Designing a minibinder for a stable fly odorant binding protein

The target is an odorant binding protein from the stable fly, Stomoxys calcitrans. The site is mostly helical, with methionines and aromatic residues bordered by polar ones. All structures and binding effects here are computed predictions, not measurements.

Target sequence: MKLVYVVTCILLLFRSVECENMEMMAMFMENCQQKFPVTDDELNMIVTDQTSNVRASDNLKCYAKCMLEHRGWVIEDDLVDDIFFTNYFHPSEFAKFENKIPPIVKECRLLVSADKCDRVFIVYHCYKDKLEKIMFPLKKH

Starting binder, 64 residues: ALELFREIMDEASKFPGSPLAMRVVDALFFGLEEAEEIAERLERSGDPQERRVGELARRLLELR

A model of the two together, with the target as the first chain:
Amino acid sequence: MKLVYVVTCILLLFRSVECENMEMMAMFMENCQQKFPVTDDELNMIVTDQTSNVRASDNLKCYAKCMLEHRGWVIEDDLVDDIFFTNYFHPSEFAKFENKIPPIVKECRLLVSADKCDRVFIVYHCYKDKLEKIMFPLKKH
Amino acid sequence: ALELFREIMDEASKFPGSPLAMRVVDALFFGLEEAEEIAERLERSGDPQERRVGELARRLLELR
């Protein structure tokens, strides 16, 4: 009796985890859209990686923070640097750039904002912009 | 580009147990460097559905 119950619970949990993984992104996007409505043009900027500009709306910044929170990259209203940098790189590339990460963190963390959404947004994009420059230096000649 | 991303999500949701298909959706949305590597791996897959997701992802990456 007790063993059958444990096996049944494990199987149900396994199915639940598999289903959530397949639909999690759409569920996160719906949740964050309801809290912080964004336009289709703003979503187009996100999916084409073109959100690094000074014209991002307050809702777009909070939507981005909401999505990062669902992924566990933002905790307590702050970006978790270890999680961001280890997920940004392909695993085979991380070691090549590891020694260049501390200066990037130091420079980007000088950015300040009283708005938590804006703070996460500007630090996140500062990281991505600087990483792109060190990985693809000829791209912005 | 949003319509292409939604098509990628729809294709990725059609088959169970493809971690690469789900990861490429995630990497595309958050602008991660590994998105290109994952798309290439999907394009080389023996699974036609994974190849379809990889082809769509590469098209989205070309819009950057």

At the outset, the binder's Phe5 and Met9 lie against target Met29, while its Phe29 and Phe30 meet at target Met67. Each mutant is built from and compared with the incumbent, the best design so far.

Q: Would D26Y make the binder better?

A: Probably not; it looks unchanged. Asp26, in the binder's second helix, forms a salt bridge with target Arg71. Tyrosine gives that up, but lies against target Glu20, Met25 and Arg71 and hydrogen bonds to Glu20 and the Asn21 backbone. The gains and losses may cancel, and the starting design stays.

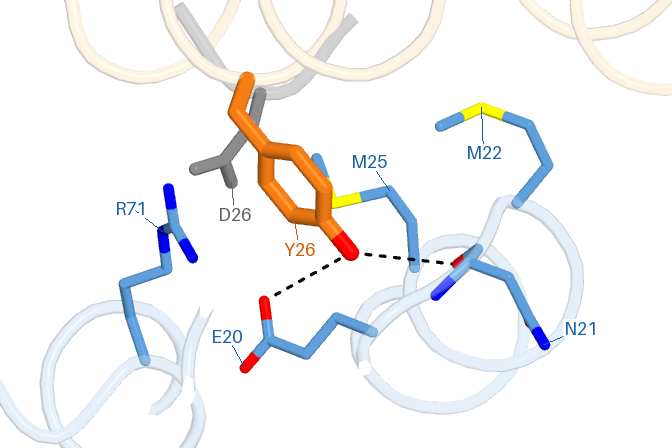
D26Y near target Glu20, Asn21, Met22, Met25 and Arg71, with the old side chain gray, the new one orange and target residues blue. In every panel, a dashed line is a polar contact in that particular model; only those that persist from model to model count as bonds in the text.

Q: What do P19R and E33P together do to affinity?

A: They raise predicted affinity. Binder position 19, in the second helix, has no lasting target contact as either residue. In the third helix, Pro33 keeps the glutamate's contacts with target Tyr88, Met135 and Phe136 but loses a backbone hydrogen bond to Tyr88. An uncharged, rigid ring may suit that nonpolar patch, though neither substitution is tested alone. Both enter the incumbent.

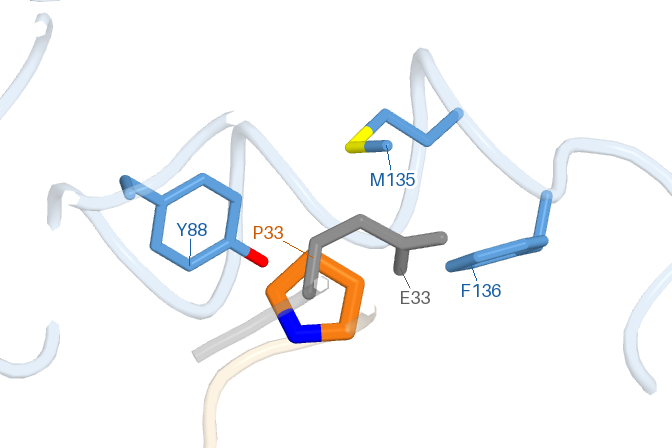
E33P beside target Tyr88, Met135 and Phe136.

Q: Does A1W sacrifice binding strength?

A: Yes, predicted strength falls. Ala1, at the binder's N-terminus, makes a backbone hydrogen bond with target Asn44. Tryptophan rests on target Thr48 instead, and its bulk may pull the terminus out of place.

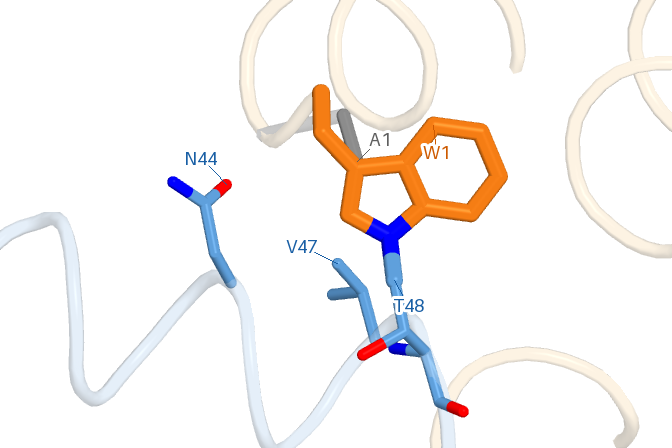
A1W with target Asn44, Val47 and Thr48.

Q: Is D26G worth ordering: does it bind better or worse than the incumbent?

A: Neither; predicted binding is about the same. Glycine loses the salt bridge and hardly reaches target Arg71, suggesting that this charge pair contributes little overall. Binder Asp26 stays.

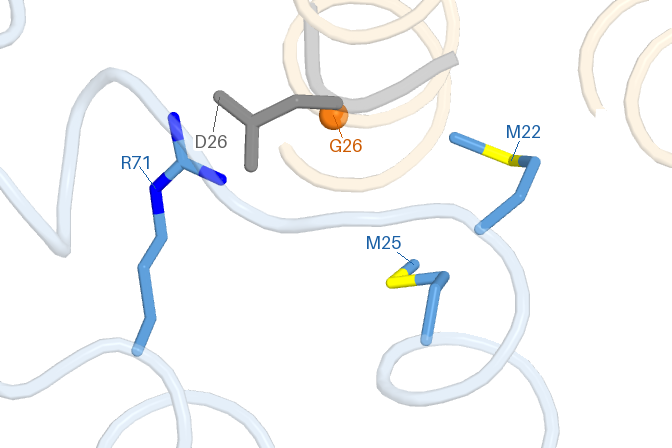
D26G with target Met22, Met25 and Arg71.

Q: A quick check on F5M with P33A: gain, loss or wash?

A: A predicted loss. In the binder's first helix, Met5 keeps the phenylalanine's contact with target Val47 but loses Met29. Binder Ala33 restores the backbone hydrogen bond to target Tyr88 but no longer reaches Phe136. Thinner nonpolar packing at either spot could be responsible.

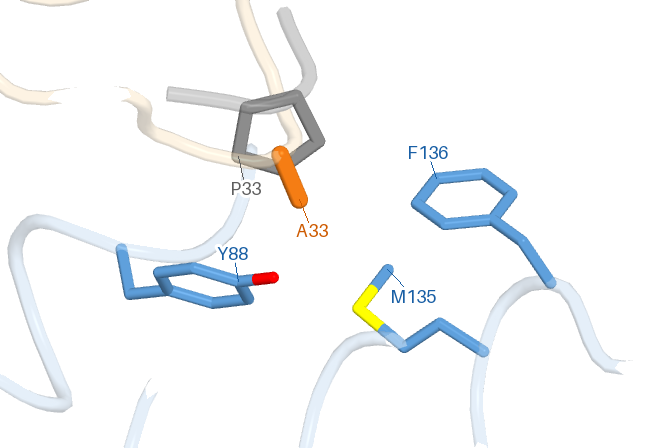
P33A beside target Tyr88, Met135 and Phe136.

Q: What is the call on L63E: keep, cut or indifferent?

A: Indifferent; modelled binding is flat. Leucine and glutamate at this position in the binder's fourth helix both just graze target Thr48 and Gln50, so the new charge probably has little to act on. Leu63 remains.

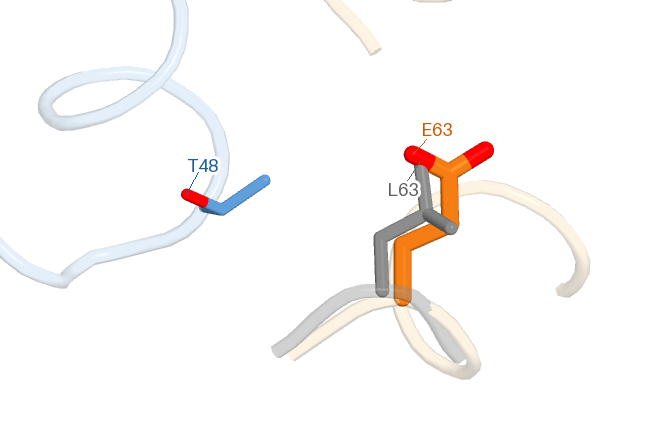
L63E near target Thr48.

Q: Would M9L with P33F make the binder better?

A: Probably not; it looks worse. Met9, in the binder's first helix, spans target Met25, Ala26 and Met29, whereas the shorter, branched leucine reaches only Met25. Binder Phe33 keeps the proline's partners and regains the backbone bond to target Tyr88. Lost reach at position 9 is a plausible cause, but removing the proline may also matter.

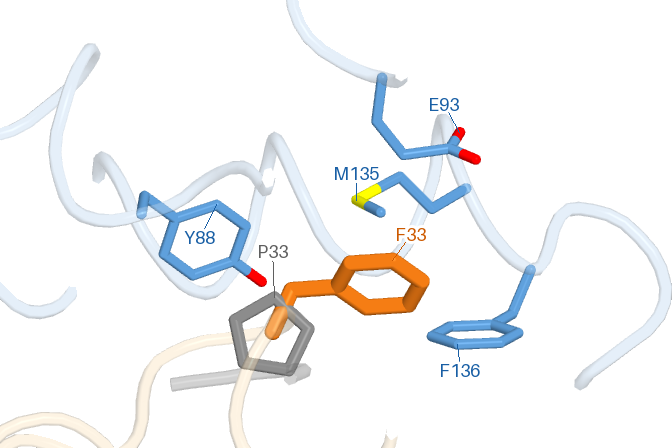
P33F with target Tyr88, Glu93, Met135 and Phe136.

Q: What do M22I and L63F do to affinity?

A: They raise it in the model. The binder's Met22, in its second helix, only brushes the target's Met22, while isoleucine sits against that residue, Glu20 and Asn21. Binder Phe63 settles on target Thr48, which leucine only grazed, and makes a backbone hydrogen bond with Gln50. Either tightened edge could explain the gain, and both substitutions are carried forward.

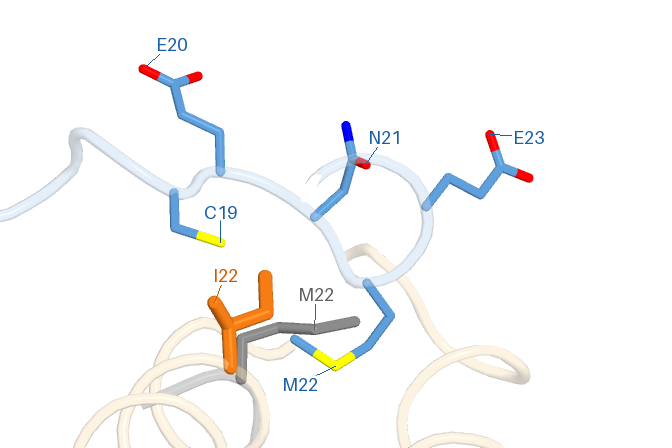
M22I beside target Cys19, Glu20, Asn21, Met22 and Glu23.

Q: Does G31N with P33F sacrifice binding strength?

A: Yes, the prediction is weaker binding. Binder loop residue Gly31 makes little contact, whereas asparagine touches target Asp49 and hydrogen bonds to the Ile46 backbone. Binder Phe33 keeps the proline's partners. Nearby, however, binder Phe30 loses its backbone bond to target Lys128, and binder Leu32 leaves target Tyr88. Replacing the glycine, the proline or both may distort this turn.

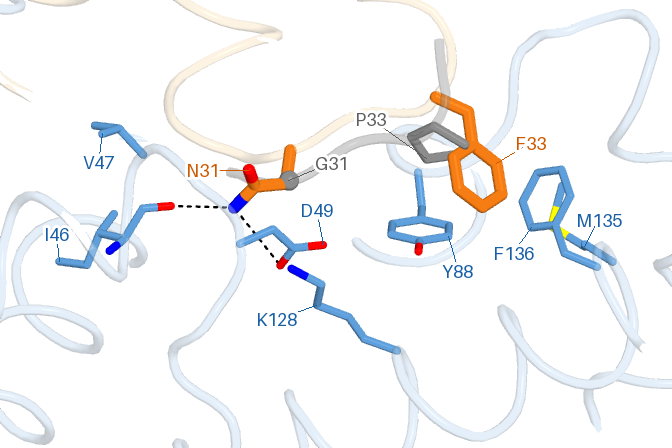
G31N and P33F with target Ile46, Val47, Asp49, Tyr88, Lys128, Met135 and Phe136.

Q: Before ordering F5V with R6A, should one expect better or worse binding?

A: Far worse, with no reliable bound arrangement predicted. In the incumbent's first helix, Phe5 covers target Met29 and Val47, while Arg6 only skims target Asp40 and Leu43. Shrinking the aromatic ring to valine seems the likelier cause, though the pair is not separated.

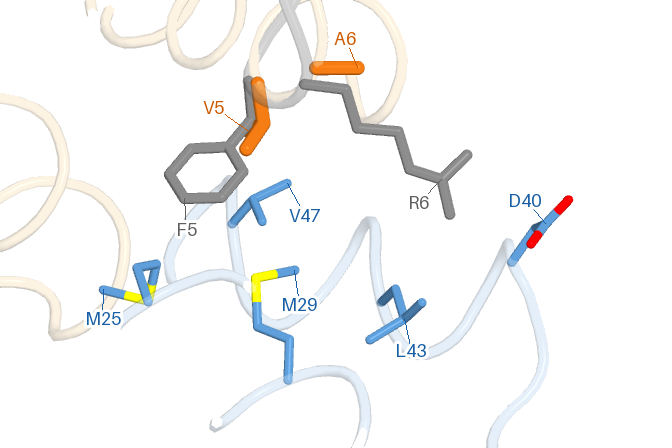
F5V and R6A with target Met25, Met29, Asp40, Leu43 and Val47.

Q: A quick check on D26Y in the present incumbent: gain, loss or wash?

A: A predicted gain. Tyrosine again trades the salt bridge for packing on target Glu20, Met25 and Arg71, and now hydrogen bonds to the backbones of Asn21 and Met25. Binder Arg19 also engages target Glu18, and binder Arg6 pairs with target Asp40. The same substitution was neutral in the starting design, so its value appears to depend on the intervening changes, perhaps nearby Ile22. Tyr26 joins the incumbent.

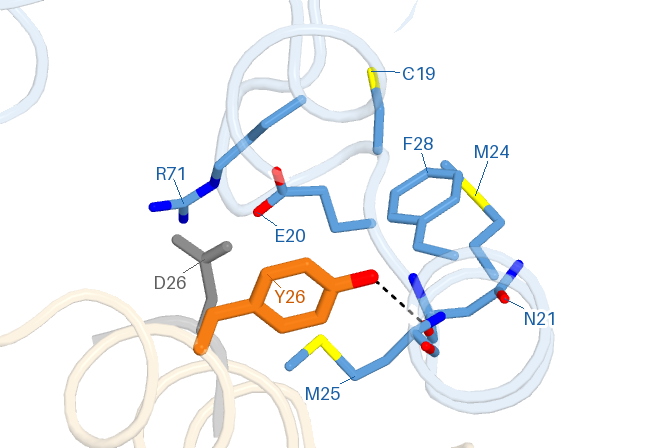
D26Y with target Cys19, Glu20, Asn21, Met24, Met25, Phe28 and Arg71.

Q: Keep, cut or indifferent on L32A with E34Q?

A: Cut; computed binding worsens. Binder loop residue Leu32 lies against target Trp73 and Tyr88, and alanine leaves only a faint touch on Tyr88. Binder Gln34, in the third helix, hydrogen bonds to the Tyr88 backbone, where glutamate had no lasting contact. That bond probably cannot repay the lost hydrophobic packing.

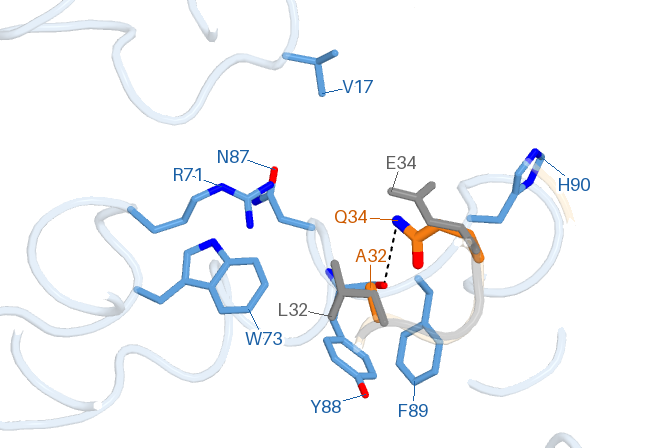
L32A and E34Q with target Val17, Arg71, Trp73, Asn87, Tyr88, Phe89 and His90.

Q: Would R19Q with P33Y make the binder better?

A: Probably not; it looks far worse. Binder Gln19 loses the arginine's packing and backbone hydrogen bond at target Glu18. Binder Tyr33 retains the proline's partners and adds a backbone bond to target Tyr88, while binder Glu37 comes near the like-charged target Glu93. These changes may contribute, but the contacts do not clearly account for so large a drop.

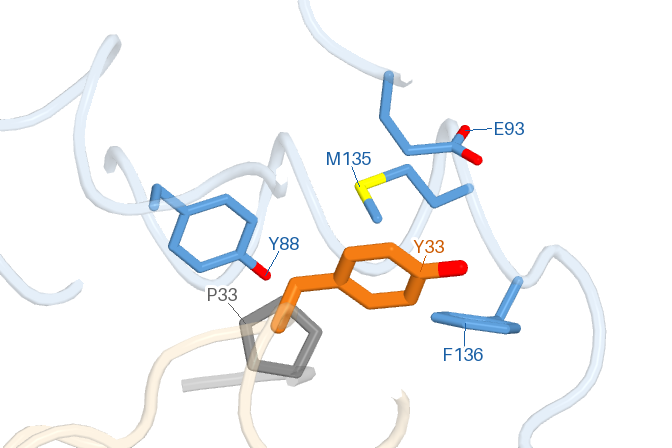
P33Y with target Tyr88, Glu93, Met135 and Phe136.

Q: What does F29Y do to affinity?

A: It lowers predicted affinity. Phe29, in the binder's second helix, nestles among target Met25, Met29, Ile46, Val47, Tyr63 and Met67. Tyrosine keeps most of this packing but meets Tyr63 through a hydrogen bond instead. Burying a hydroxyl in so oily a pocket probably costs more than the bond returns.

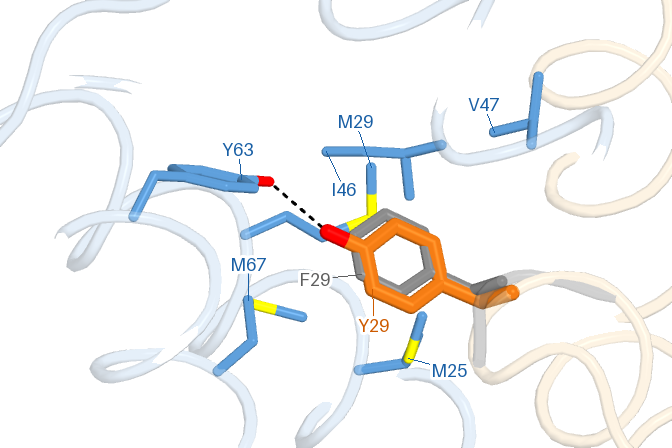
F29Y among target Met25, Met29, Ile46, Val47, Tyr63 and Met67.

Q: Does V25I with R64V sacrifice binding strength?

A: Yes, heavily in the prediction, which yields no dependable complex. In the incumbent, second-helix Val25 touches target Met22, and C-terminal Arg64 lies along target Thr48 and Asp49. Isoleucine might crowd the former spot, or valine fall short at the latter; the cause is unresolved.

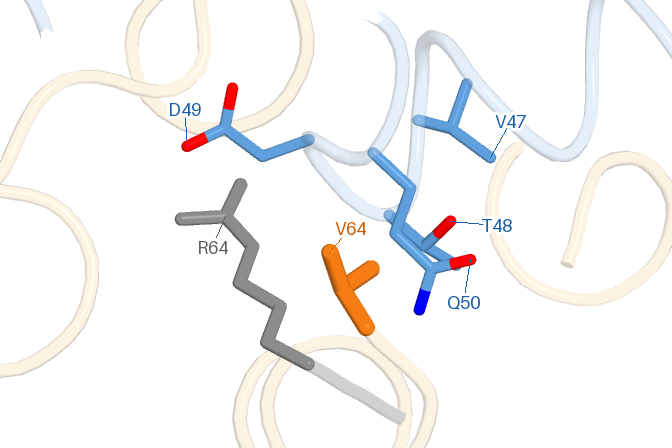
R64V, laid onto the earlier design's pose, near target Val47, Thr48, Asp49 and Gln50.

Q: If F15N were ordered, would it be expected to bind better or worse?

A: Neither; the prediction is about the same. This binder loop position makes no sustained target contact with either side chain, which probably explains the tolerance. Phe15 stays.

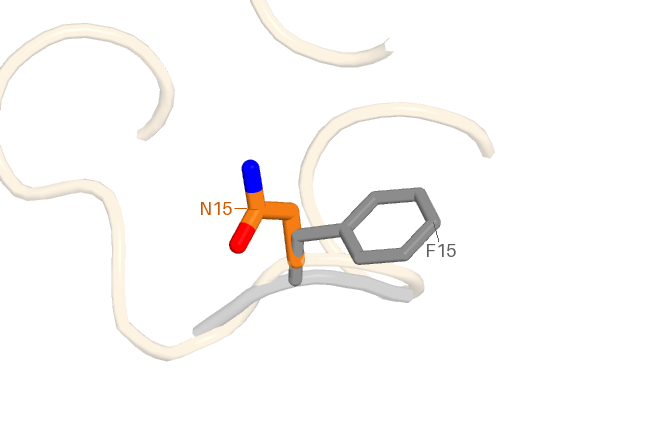
F15N, with no target residue close enough to be drawn.

Q: A quick check on L32P: gain, loss or wash?

A: A large predicted loss, with no convincing docked structure. Proline cannot match the reach of binder Leu32 toward target Trp73 and Tyr88, and its restricted backbone may also bend the loop out of shape.

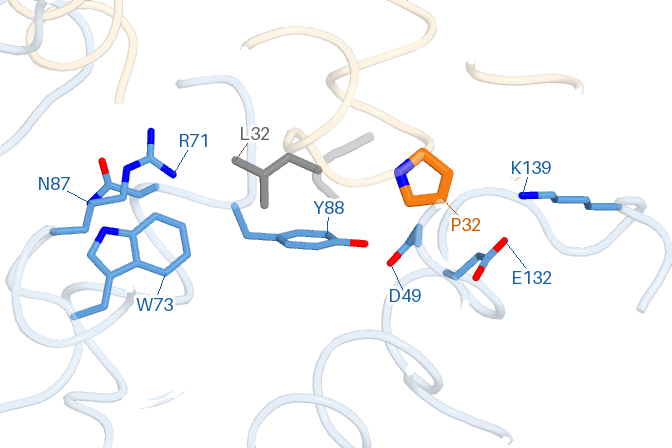
L32P, laid onto the earlier design's pose, with target Asp49, Arg71, Trp73, Asn87, Tyr88, Glu132 and Lys139.

The best design overall carries P19R, M22I, D26Y, E33P and L63F. It is predicted to bind far better than the start, with a confidently modelled interface.

Final binder: ALELFREIMDEASKFPGSRLAIRVVYALFFGLPEAEEIAERLERSGDPQERRVGELARRLLEFR

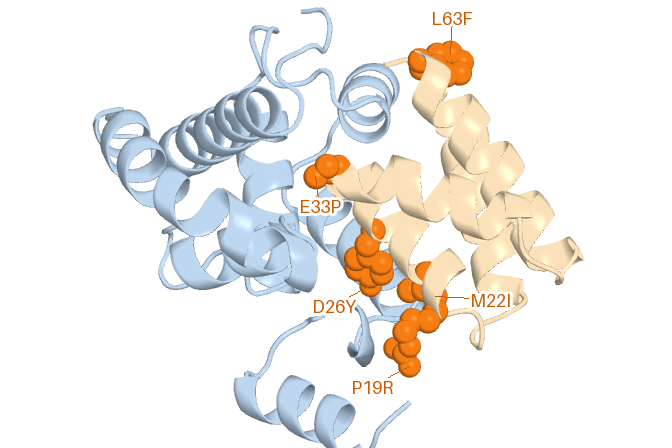
The whole final complex, with the target pale blue, the binder pale orange and side chains that differ from the start as orange spheres.

For this target, the predictions favor a hydrophobic center. Binder position 29 prefers phenylalanine to tyrosine in the pocket around target Tyr63, and position 32 suits leucine against target Trp73 and Tyr88. Binder Phe30, never varied, covers target Met67, Leu68 and Arg71. Paired substitutions suggest keeping an aromatic ring at binder position 5 and a long methionine at 9, both against target Met29, and proline at 33 against target Tyr88, Met135 and Phe136.

At the edges, they favor binder Ile22 with Phe63, Arg19 near target Glu18 and, in that setting, Tyr26 over a salt bridge to target Arg71. They argue against tryptophan at binder position 1, proline at 32 and smaller side chains in the central packing, and suggest caution in replacing binder Val25, Gly31 or Arg64. An added hydrogen bond alone is no assurance of better predicted binding.